# Tuning a minibinder against a Zoogloea c-type cytochrome

A cysteine sat at the heart of the site, on a target helix, with a leucine next to it and an aspartate one turn away. The target was a c-type cytochrome from Zoogloea, possibly just one domain of the protein.

Target sequence: MAARLLTCAFALFATTSPLHAVEVADPNVKVDTSGLATLSGNPASNPYRGNARAADIGRTAFNQACARCHGIDAVNKGQVGPDLTKMDRACRRITDPAVQRLCVEDNDDFFLKSVQQGKVRVGVVHMPAWQDVLSPAAIWTLRTFLETRRGQ

Starting minibinder, 65 residues: MSKKRYLIENEDGKKVILDDDEEVEDDEDINRIFRIAKKALEDRPEVELVNSEGLRYTVYLIEKE

Here is the predicted structure of the unmutated complex.
Amino acid sequence: MAARLLTCAFALFATTSPLHAVEVADPNVKVDTSGLATLSGNPASNPYRGNARAADIGRTAFNQACARCHGIDAVNKGQVGPDLTKMDRACRRITDPAVQRLCVEDNDDFFLKSVQQGKVRVGVVHMPAWQDVLSPAAIWTLRTFLETRRGQ
Amino acid sequence: MSKKRYLIENEDGKKVILDDDEEVEDDEDINRIFRIAKKALEDRPEVELVNSEGLRYTVYLIEKE
Repeated sequence: MAARLLTCAFALFATTSPLHAVEVADPNVKVDTSGLATLSGNPASNPYRGNARAADIGRTAFNQACARCHGIDAVNKGQVGPDLTKMDRACRRITDPAVQRLCVEDNDDFFLKSVQQGKVRVGVVHMPAWQDVLSPAAIWTLRTFLETRRGQ
Repeated sequence: MSKKRYLIENEDGKKVILDDDEEVEDDEDINRIFRIAKKALEDRPEVELVNSEGLRYTVYLIEKE
């Protein structure tokens, strides 16, 4: 007499997997820069530096597009993105004006590339690319806003 | 072909030597310092820079060849 014991495999699936996709650039973000100087090409340094209107536009754009990872008004409260108020700290400590200018220009180029291209390492998106959503003008309003957010 | 070489020294005494076309893997601060320094050293023998954490670096152009 061969009794086959059928093991009732009780499989409870608690699927708790909402989509955990890495953040992608929000295509609905719209930045109106029509009150600012029109830019040609993809300038590598900030043409709006010191422009209060650009900073105001940039604040609104930042809080729509960037704050989820970098904090509202760039105030870091442990979000996954770095504290962007610190980006100009090193340049401000340089006393030689010619060297300080080189530092600021390098920081501008790095900012532009980081926002346009994003940051991906080993196939994992660390920061999404924004080049298809944000114009160069919009990106420079973000930079201009951040320049008002002095880090300590 | 002769390449420029550079000495990068921080205030804690750590030193690294890089050729003009080199970078340090996984150290964005050094690579940024080096990128800026190469431009500044076109008209001076040394330059002092500061990284994102406030650490001071001095960069020197070492003789070619």

Every structure and every effect on binding described here was a computational prediction, with nothing measured.

At the start, the binder's first helix placed I36 and K39 against the target's L102, while R32 and R35 formed salt bridges with the target's D106. The binder's third strand and a loop supplied further contacts. A script chose the replacements and applied each set to the best design so far, called the template.

## 1. I36V

The binder's I36, on the first helix, rested against the target's L102, C103 and D106. Shortening it to valine was predicted to be helpful, and V36 entered the template. Valine kept all three partners, although the binder's R32 lost its salt bridge to D106. The contacts did not explain the gain; perhaps the smaller branched side chain fitted more easily.

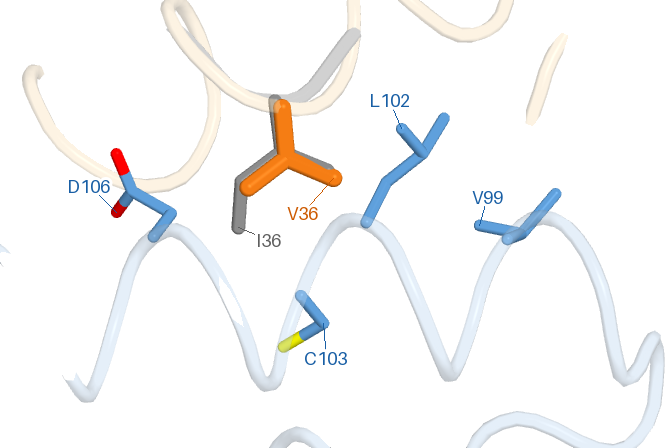
I36V, with the old side chain in gray, the new one in orange, and the target's V99, L102, C103 and D106 in blue. Dashes in these pictures mark polar contacts in a single prediction; the text counts only contacts that most of the models share.

## 2. A40P

Proline replaced the binder's A40, a helix residue that only grazed the target's V99 and L102. The variant ranked far lower than the template, and no reliable bound arrangement emerged. Proline lacks the amide hydrogen that helical hydrogen bonding uses, so it may have distorted this part of the helix.

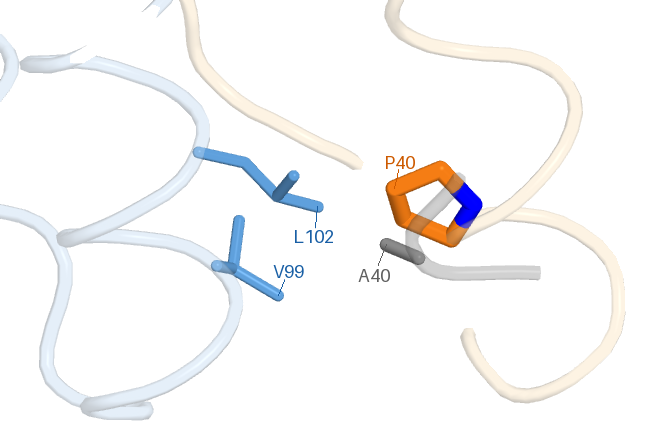
A40P beside the target's V99 and L102.

## 3. R35E, A40I and N51H

The binder's R35 lay against the target's D106 and formed a salt bridge with it. Farther along the helix, A40 brushed the target's V99 and L102, while N51 on the third strand just reached the target's A90. Replacing all three was computed to be strongly unfavorable, leaving the binder without a dependable placement. A glutamate facing an aspartate was a plausible cause, but its effect could not be separated from the other two.

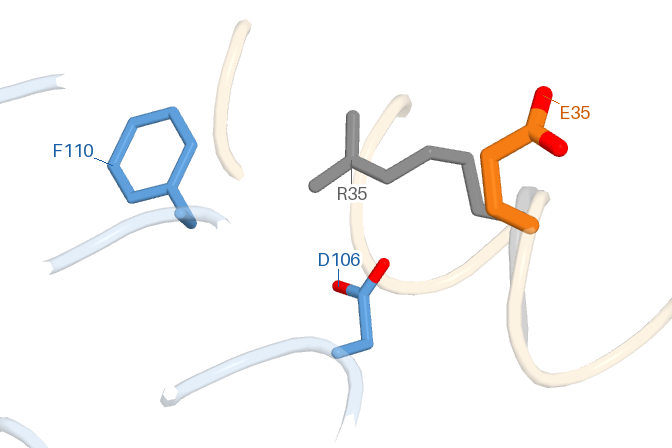
R35E near the target's D106 and F110, with the variant overlaid on the template's pose.

## 4. E28I, D29E and R32M

Three positions on the binder's first helix changed together. E28 had leaned on the target's F110, D29 had no consistent partner, and R32 only skimmed the target's D106 and N107. The combination ranked far higher and became the template.

I28 stayed on F110, E29 formed a salt bridge with the target's K86, and M32 settled against the target's M87 and C103. The binder's S52 also gained contact with K86. Nonpolar side chains probably suited this greasy surface better than charged ones, and glutamate offered more reach than aspartate, though no single replacement could take the credit.

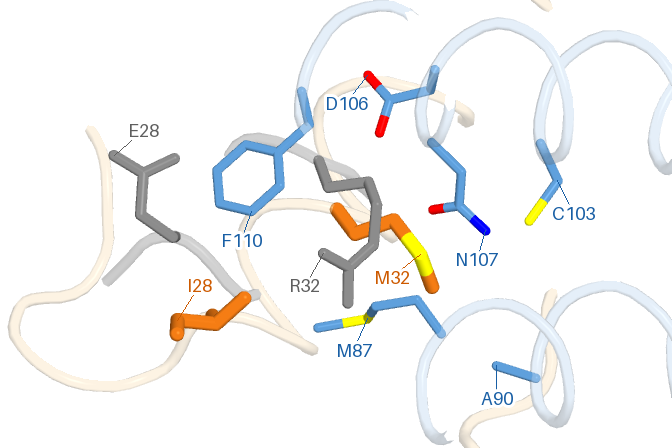
R32M and E28I among the target's M87, A90, C103, D106, N107 and F110.

## 5. R35Y

Tyrosine took the place of the binder's R35, the helix residue that pressed against the target's D106 and paired with its charge. This was predicted to be very harmful. The complex could not be modelled with confidence, suggesting that a ring and a hydroxyl were poor substitutes for a positive charge beside the aspartate.

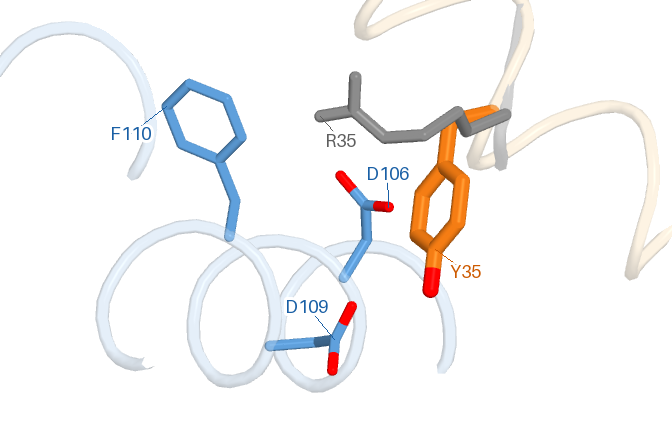
R35Y superimposed on the template's pose, with the target's D106, D109 and F110.

## 6. M32K

The binder's M32, nestled against the target's M87 and C103, was changed to lysine. The result ranked far below the template and had no trustworthy bound structure. Lysine is long and flexible like methionine, but burying its charged tip against two sulfur-containing side chains would probably be costly.

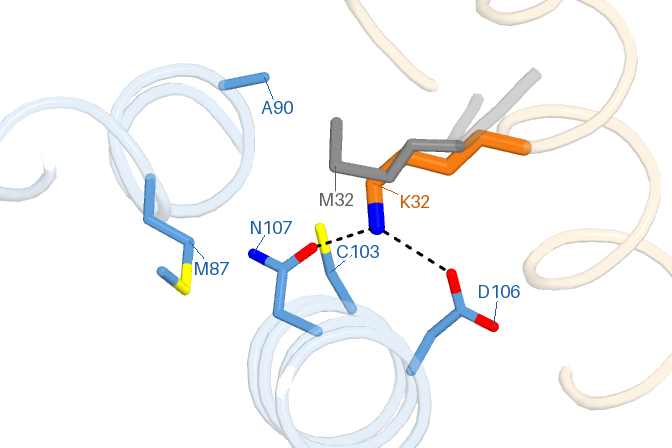
M32K with the target's M87, A90, C103, D106 and N107.

## 7. R44Y

In the loop after the binder's first helix, R44 made a salt bridge with the target's D96. Tyrosine here was computed to be highly unfavorable, and the binder's position on the target became uncertain. Loss of the charge pair was one possible reason, and the bulk of the ring was another.

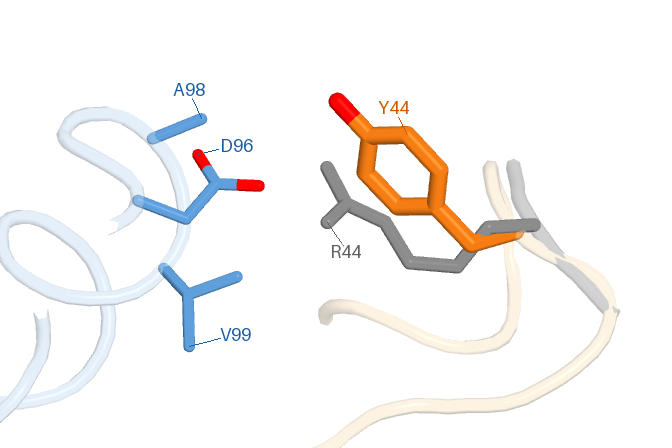
R44Y laid onto the template's pose, near the target's D96, A98 and V99.

## 8. R44A

The same binder arginine, still paired with the target's D96 in the template, was cut back to alanine. This too ranked far lower, again without a convincing complex. Since a small side chain fared as poorly as a large one, the missing salt bridge was the likelier explanation for both.

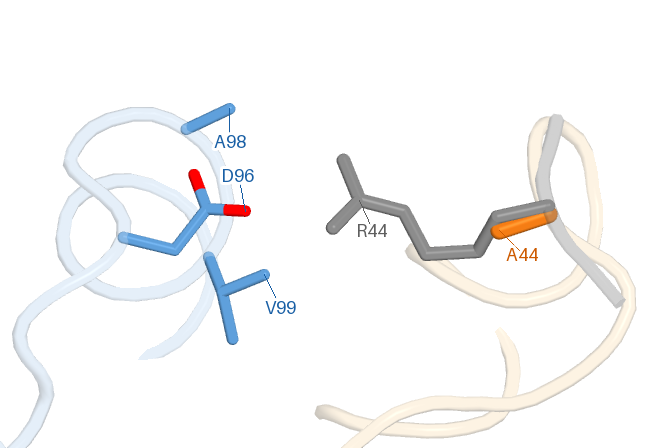
R44A overlaid on the template's pose, with the target's D96, A98 and V99.

## 9. E25Q, V36Y and E48W

The binder's loop residue E25 had no lasting contact, V36 sat against the target's L102, C103 and D106, and E48 on the third strand lightly touched the target's V99. Together, the replacements were predicted to be severely harmful, and no reliable placement was found. Tyrosine may have overfilled the space that suited valine, although this trial did not isolate it.

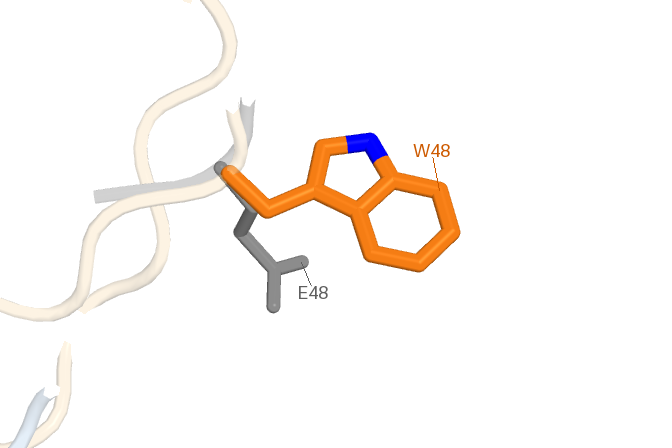
E48W laid onto the template's pose, with no target residue near enough to draw.

## 10. G54A

Alanine added a methyl group at the binder's G54, a fourth-strand residue in marginal contact with the target's R93. The design ranked much lower, and its bound arrangement was unresolved. So faint a contact explained little. Glycine may have allowed a backbone shape, just after the loop, that alanine could not easily adopt.

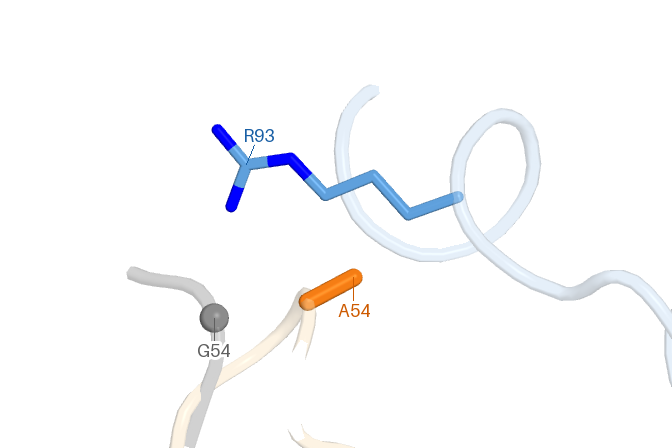
G54A next to the target's R93.

## 11. E53K

This replacement reversed the charge of the binder's E53, a loop residue that only grazed the target's R93. It was computed to be very unfavorable and gave no dependable complex. Although E53 had made no salt bridge, lysine may have been repelled by a target stretch carrying K86, R89 and R93.

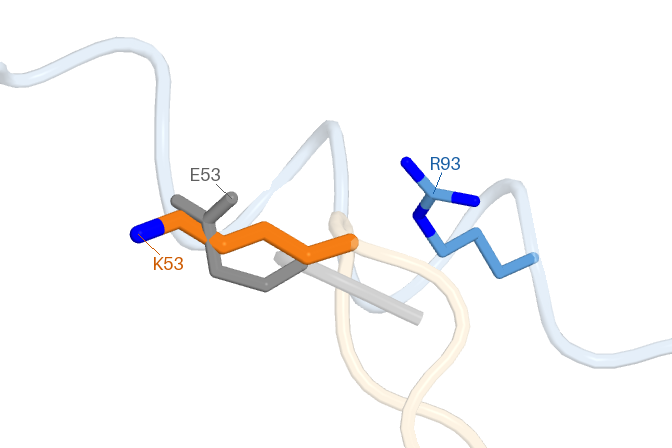
E53K and the target's R93, with the variant superimposed on the template's pose.

## 12. S52L

The binder's loop residue S52 touched the target's K86 and made a backbone hydrogen bond to the target's R93. With leucine there, the design ranked far lower. L52 still met K86, but the hydrogen bond disappeared, as did the salt bridge from the binder's E29 to K86. The larger side chain probably shifted how the loop sat.

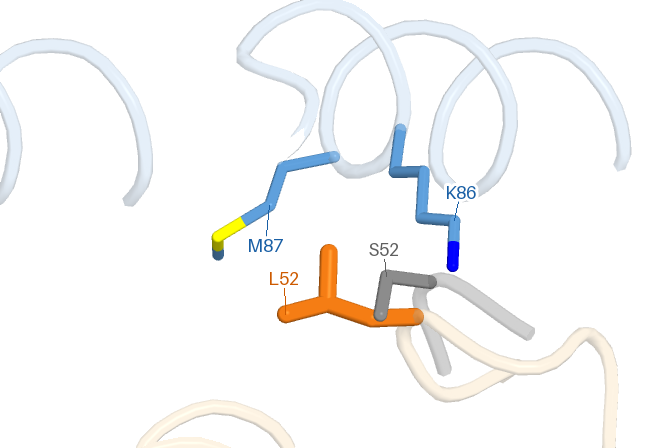
S52L near the target's K86 and M87, with the old binder laid onto the new pose.

## 13. M32F

Phenylalanine replaced the binder's M32, the helix residue lying on the target's M87 and C103. It was predicted to be strongly harmful. The ring kept C103 but traded M87 for the target's A90, and the binder's E29 and S52 lost their interactions with K86. Nonpolar character alone was apparently insufficient, and the site seemed to need methionine's slim, flexible shape as well.

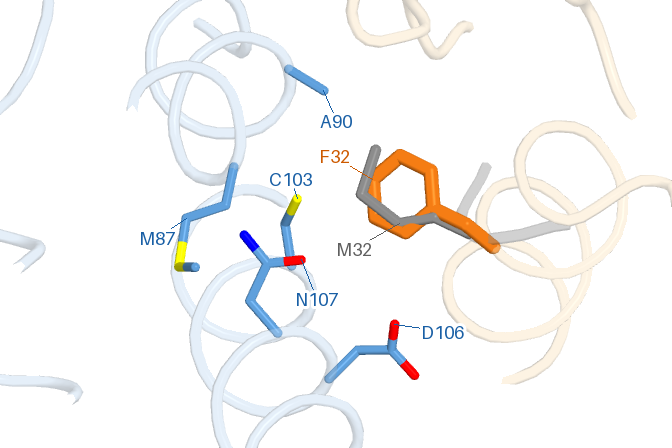
M32F among the target's M87, A90, C103, D106 and N107.

## 14. V50P

On the binder's third strand, V50 rested against the target's R93. Proline at this position was computed to be favorable and was carried into the template. P50 kept R93 and also reached the target's I94. Elsewhere, the binder's E29 now lay against the target's K86, while V47 left the target's V99. The ring may have fitted this surface better while stiffening a backbone already shaped to accept it.

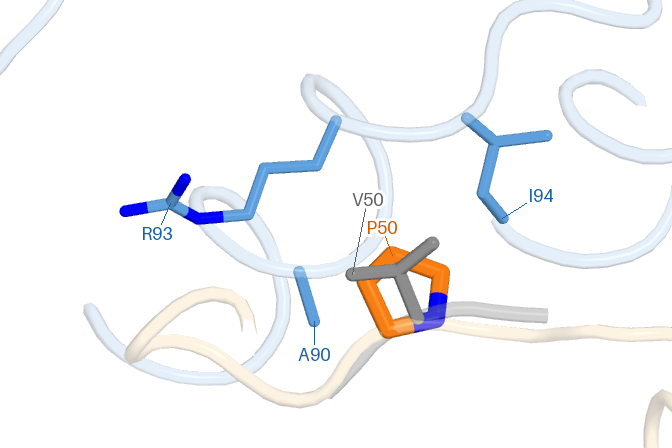
V50P beside the target's A90, R93 and I94.

## 15. D26Q, S52W and E53Y

All three replacements fell in binder loops. D26 had a salt bridge with the target's R121, S52 touched the target's K86 and hydrogen-bonded through its backbone to R93, and E53 brushed R93. The variant ranked far below the template.

Q26 touched R121 without the charge pairing, W52 kept serine's interactions and added the target's M87, and Y53 only skimmed K86 and R93. The binder's V47 and P50 gained the target's V99 and A90, respectively. However, I28 came away from the target's P82 and M87, and E29 from K86. The lost salt bridge or crowding by the rings could have outweighed the new contacts, but the effects were inseparable.

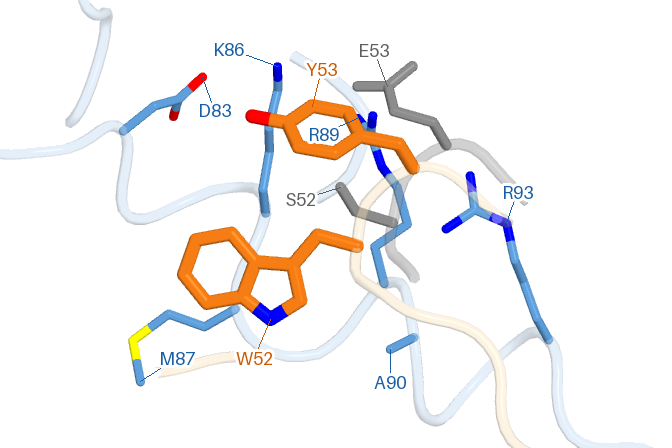
S52W and E53Y with the target's D83, K86, M87, R89, A90 and R93.

## 16. S52D

Aspartate was tried in place of the binder's S52, with its contact to the target's K86 and backbone hydrogen bond to R93. This ranked lower. D52 kept the bond to R93, moved from K86 to the target's R89, and hydrogen-bonded to the backbone of the target's A90. Meanwhile, the binder's I28 and M32 lost M87, and E29 lost K86. Every variant with a larger residue at 52 had disturbed contacts on the first helix, suggesting that serine let the loop and helix seat together.

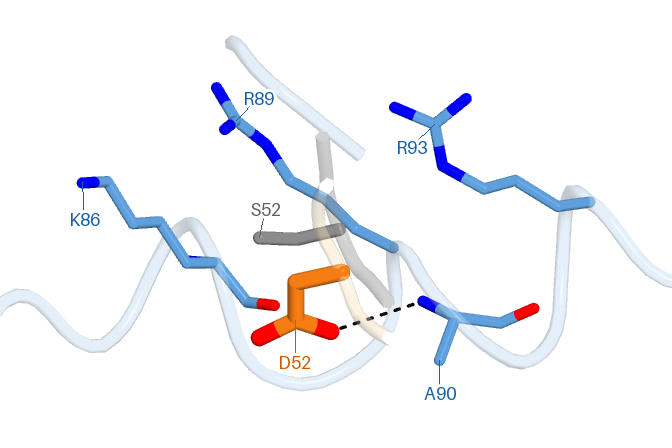
S52D among the target's K86, R89, A90 and R93.

## 17. L49H

The binder's L49, on the third strand, leaned against the target's I94. Histidine there was predicted to be very harmful. H49 still touched I94, but the binder's I28 and M32 parted from the target's M87, and E29 from K86. A flat, polar ring probably sat differently on this nonpolar spot, with consequences that reached the helix.

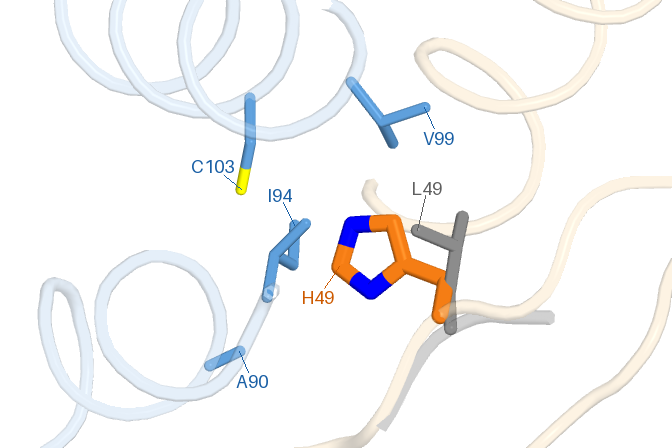
L49H with the target's A90, I94, V99 and C103.

## 18. E29I

Isoleucine replaced the binder's E29, which lay along the target's K86 from the first helix. The change was predicted to be harmless, ranking about level, and the template kept glutamate. I29 touched both K86 and M87. The binder's V47 regained the target's V99, and the target's R89 picked up a backbone hydrogen bond from S52 and a salt bridge from E53. The binder's R35 lost its contact with the target's F110. Gains and losses may have cancelled, and a negative charge at 29 seemed dispensable.

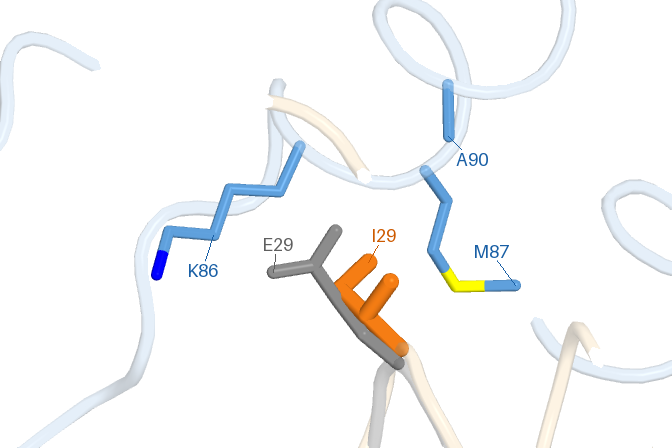
E29I near the target's K86, M87 and A90.

## 19. V36L

The binder's V36, set against the target's L102, C103 and D106, was lengthened to leucine. This was computed to be strongly unfavorable. L36 kept L102 and C103 but exchanged D106 for the target's V99. The binder's K39 left L102 for a salt bridge with D106, M32 lost C103, and L49 lost I94. Together with valine's advantage over isoleucine, this suggested a tight space where even one extra carbon was costly.

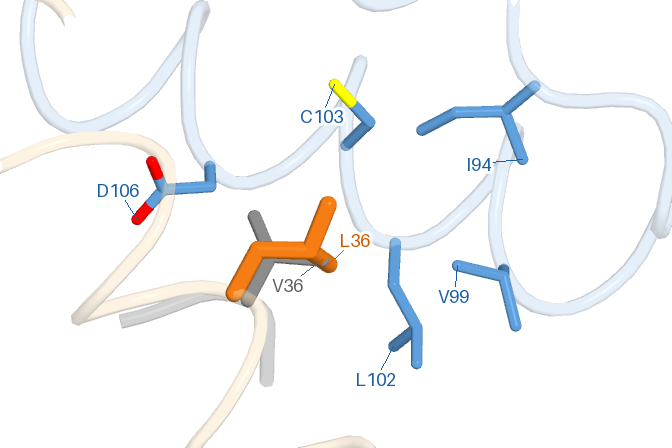
V36L among the target's I94, V99, L102, C103 and D106.

## The final design and what the target wanted

The best design was the template from trial 14, carrying E28I, D29E, R32M, I36V and V50P. It ranked far higher than the starting design, and its interface was modelled with confidence.

Final sequence: MSKKRYLIENEDGKKVILDDDEEVEDDIEINMIFRVAKKALEDRPEVELPNSEGLRYTVYLIEKE

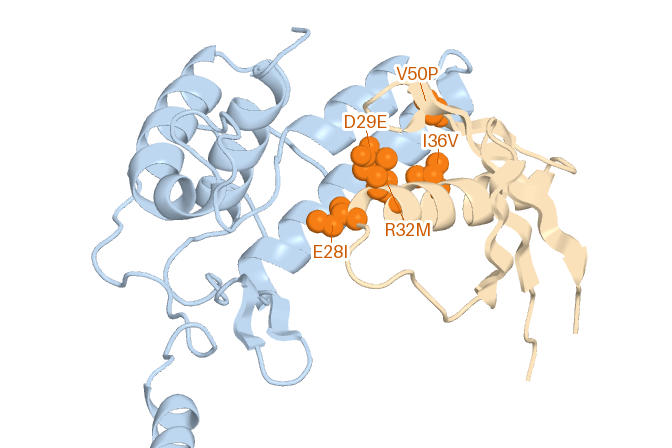
The whole final complex, with the target in pale blue, the binder in pale orange, and side chains that differ from the start as orange spheres.

The predictions favored a closely fitted nonpolar face on the binder's first helix. Small, branched V36 lay on the target's L102, C103 and D106, and flexible M32 spanned M87 and C103. The binder's I28 covered the target's P82, M87 and F110, though it was never tested alone, and K39 rested on L102. On the third strand, nonpolar L49 and P50 suited the surface at the target's I94.

Around that core, the predictions favored complementary charges, above all the binder's R35 facing the target's D106 and R44 facing D96. The binder's D26 paired with the target's R121, with less direct evidence of its importance, while position 29 accepted either glutamate or isoleucine.

They also favored keeping the binder's S52 and G54 small. The replacements to avoid, as computed, were lysine or an aromatic ring at 32, extra bulk at 36 or 52, proline at 40, histidine at 49, a positive charge at 53, and loss of the arginine at 35 or 44.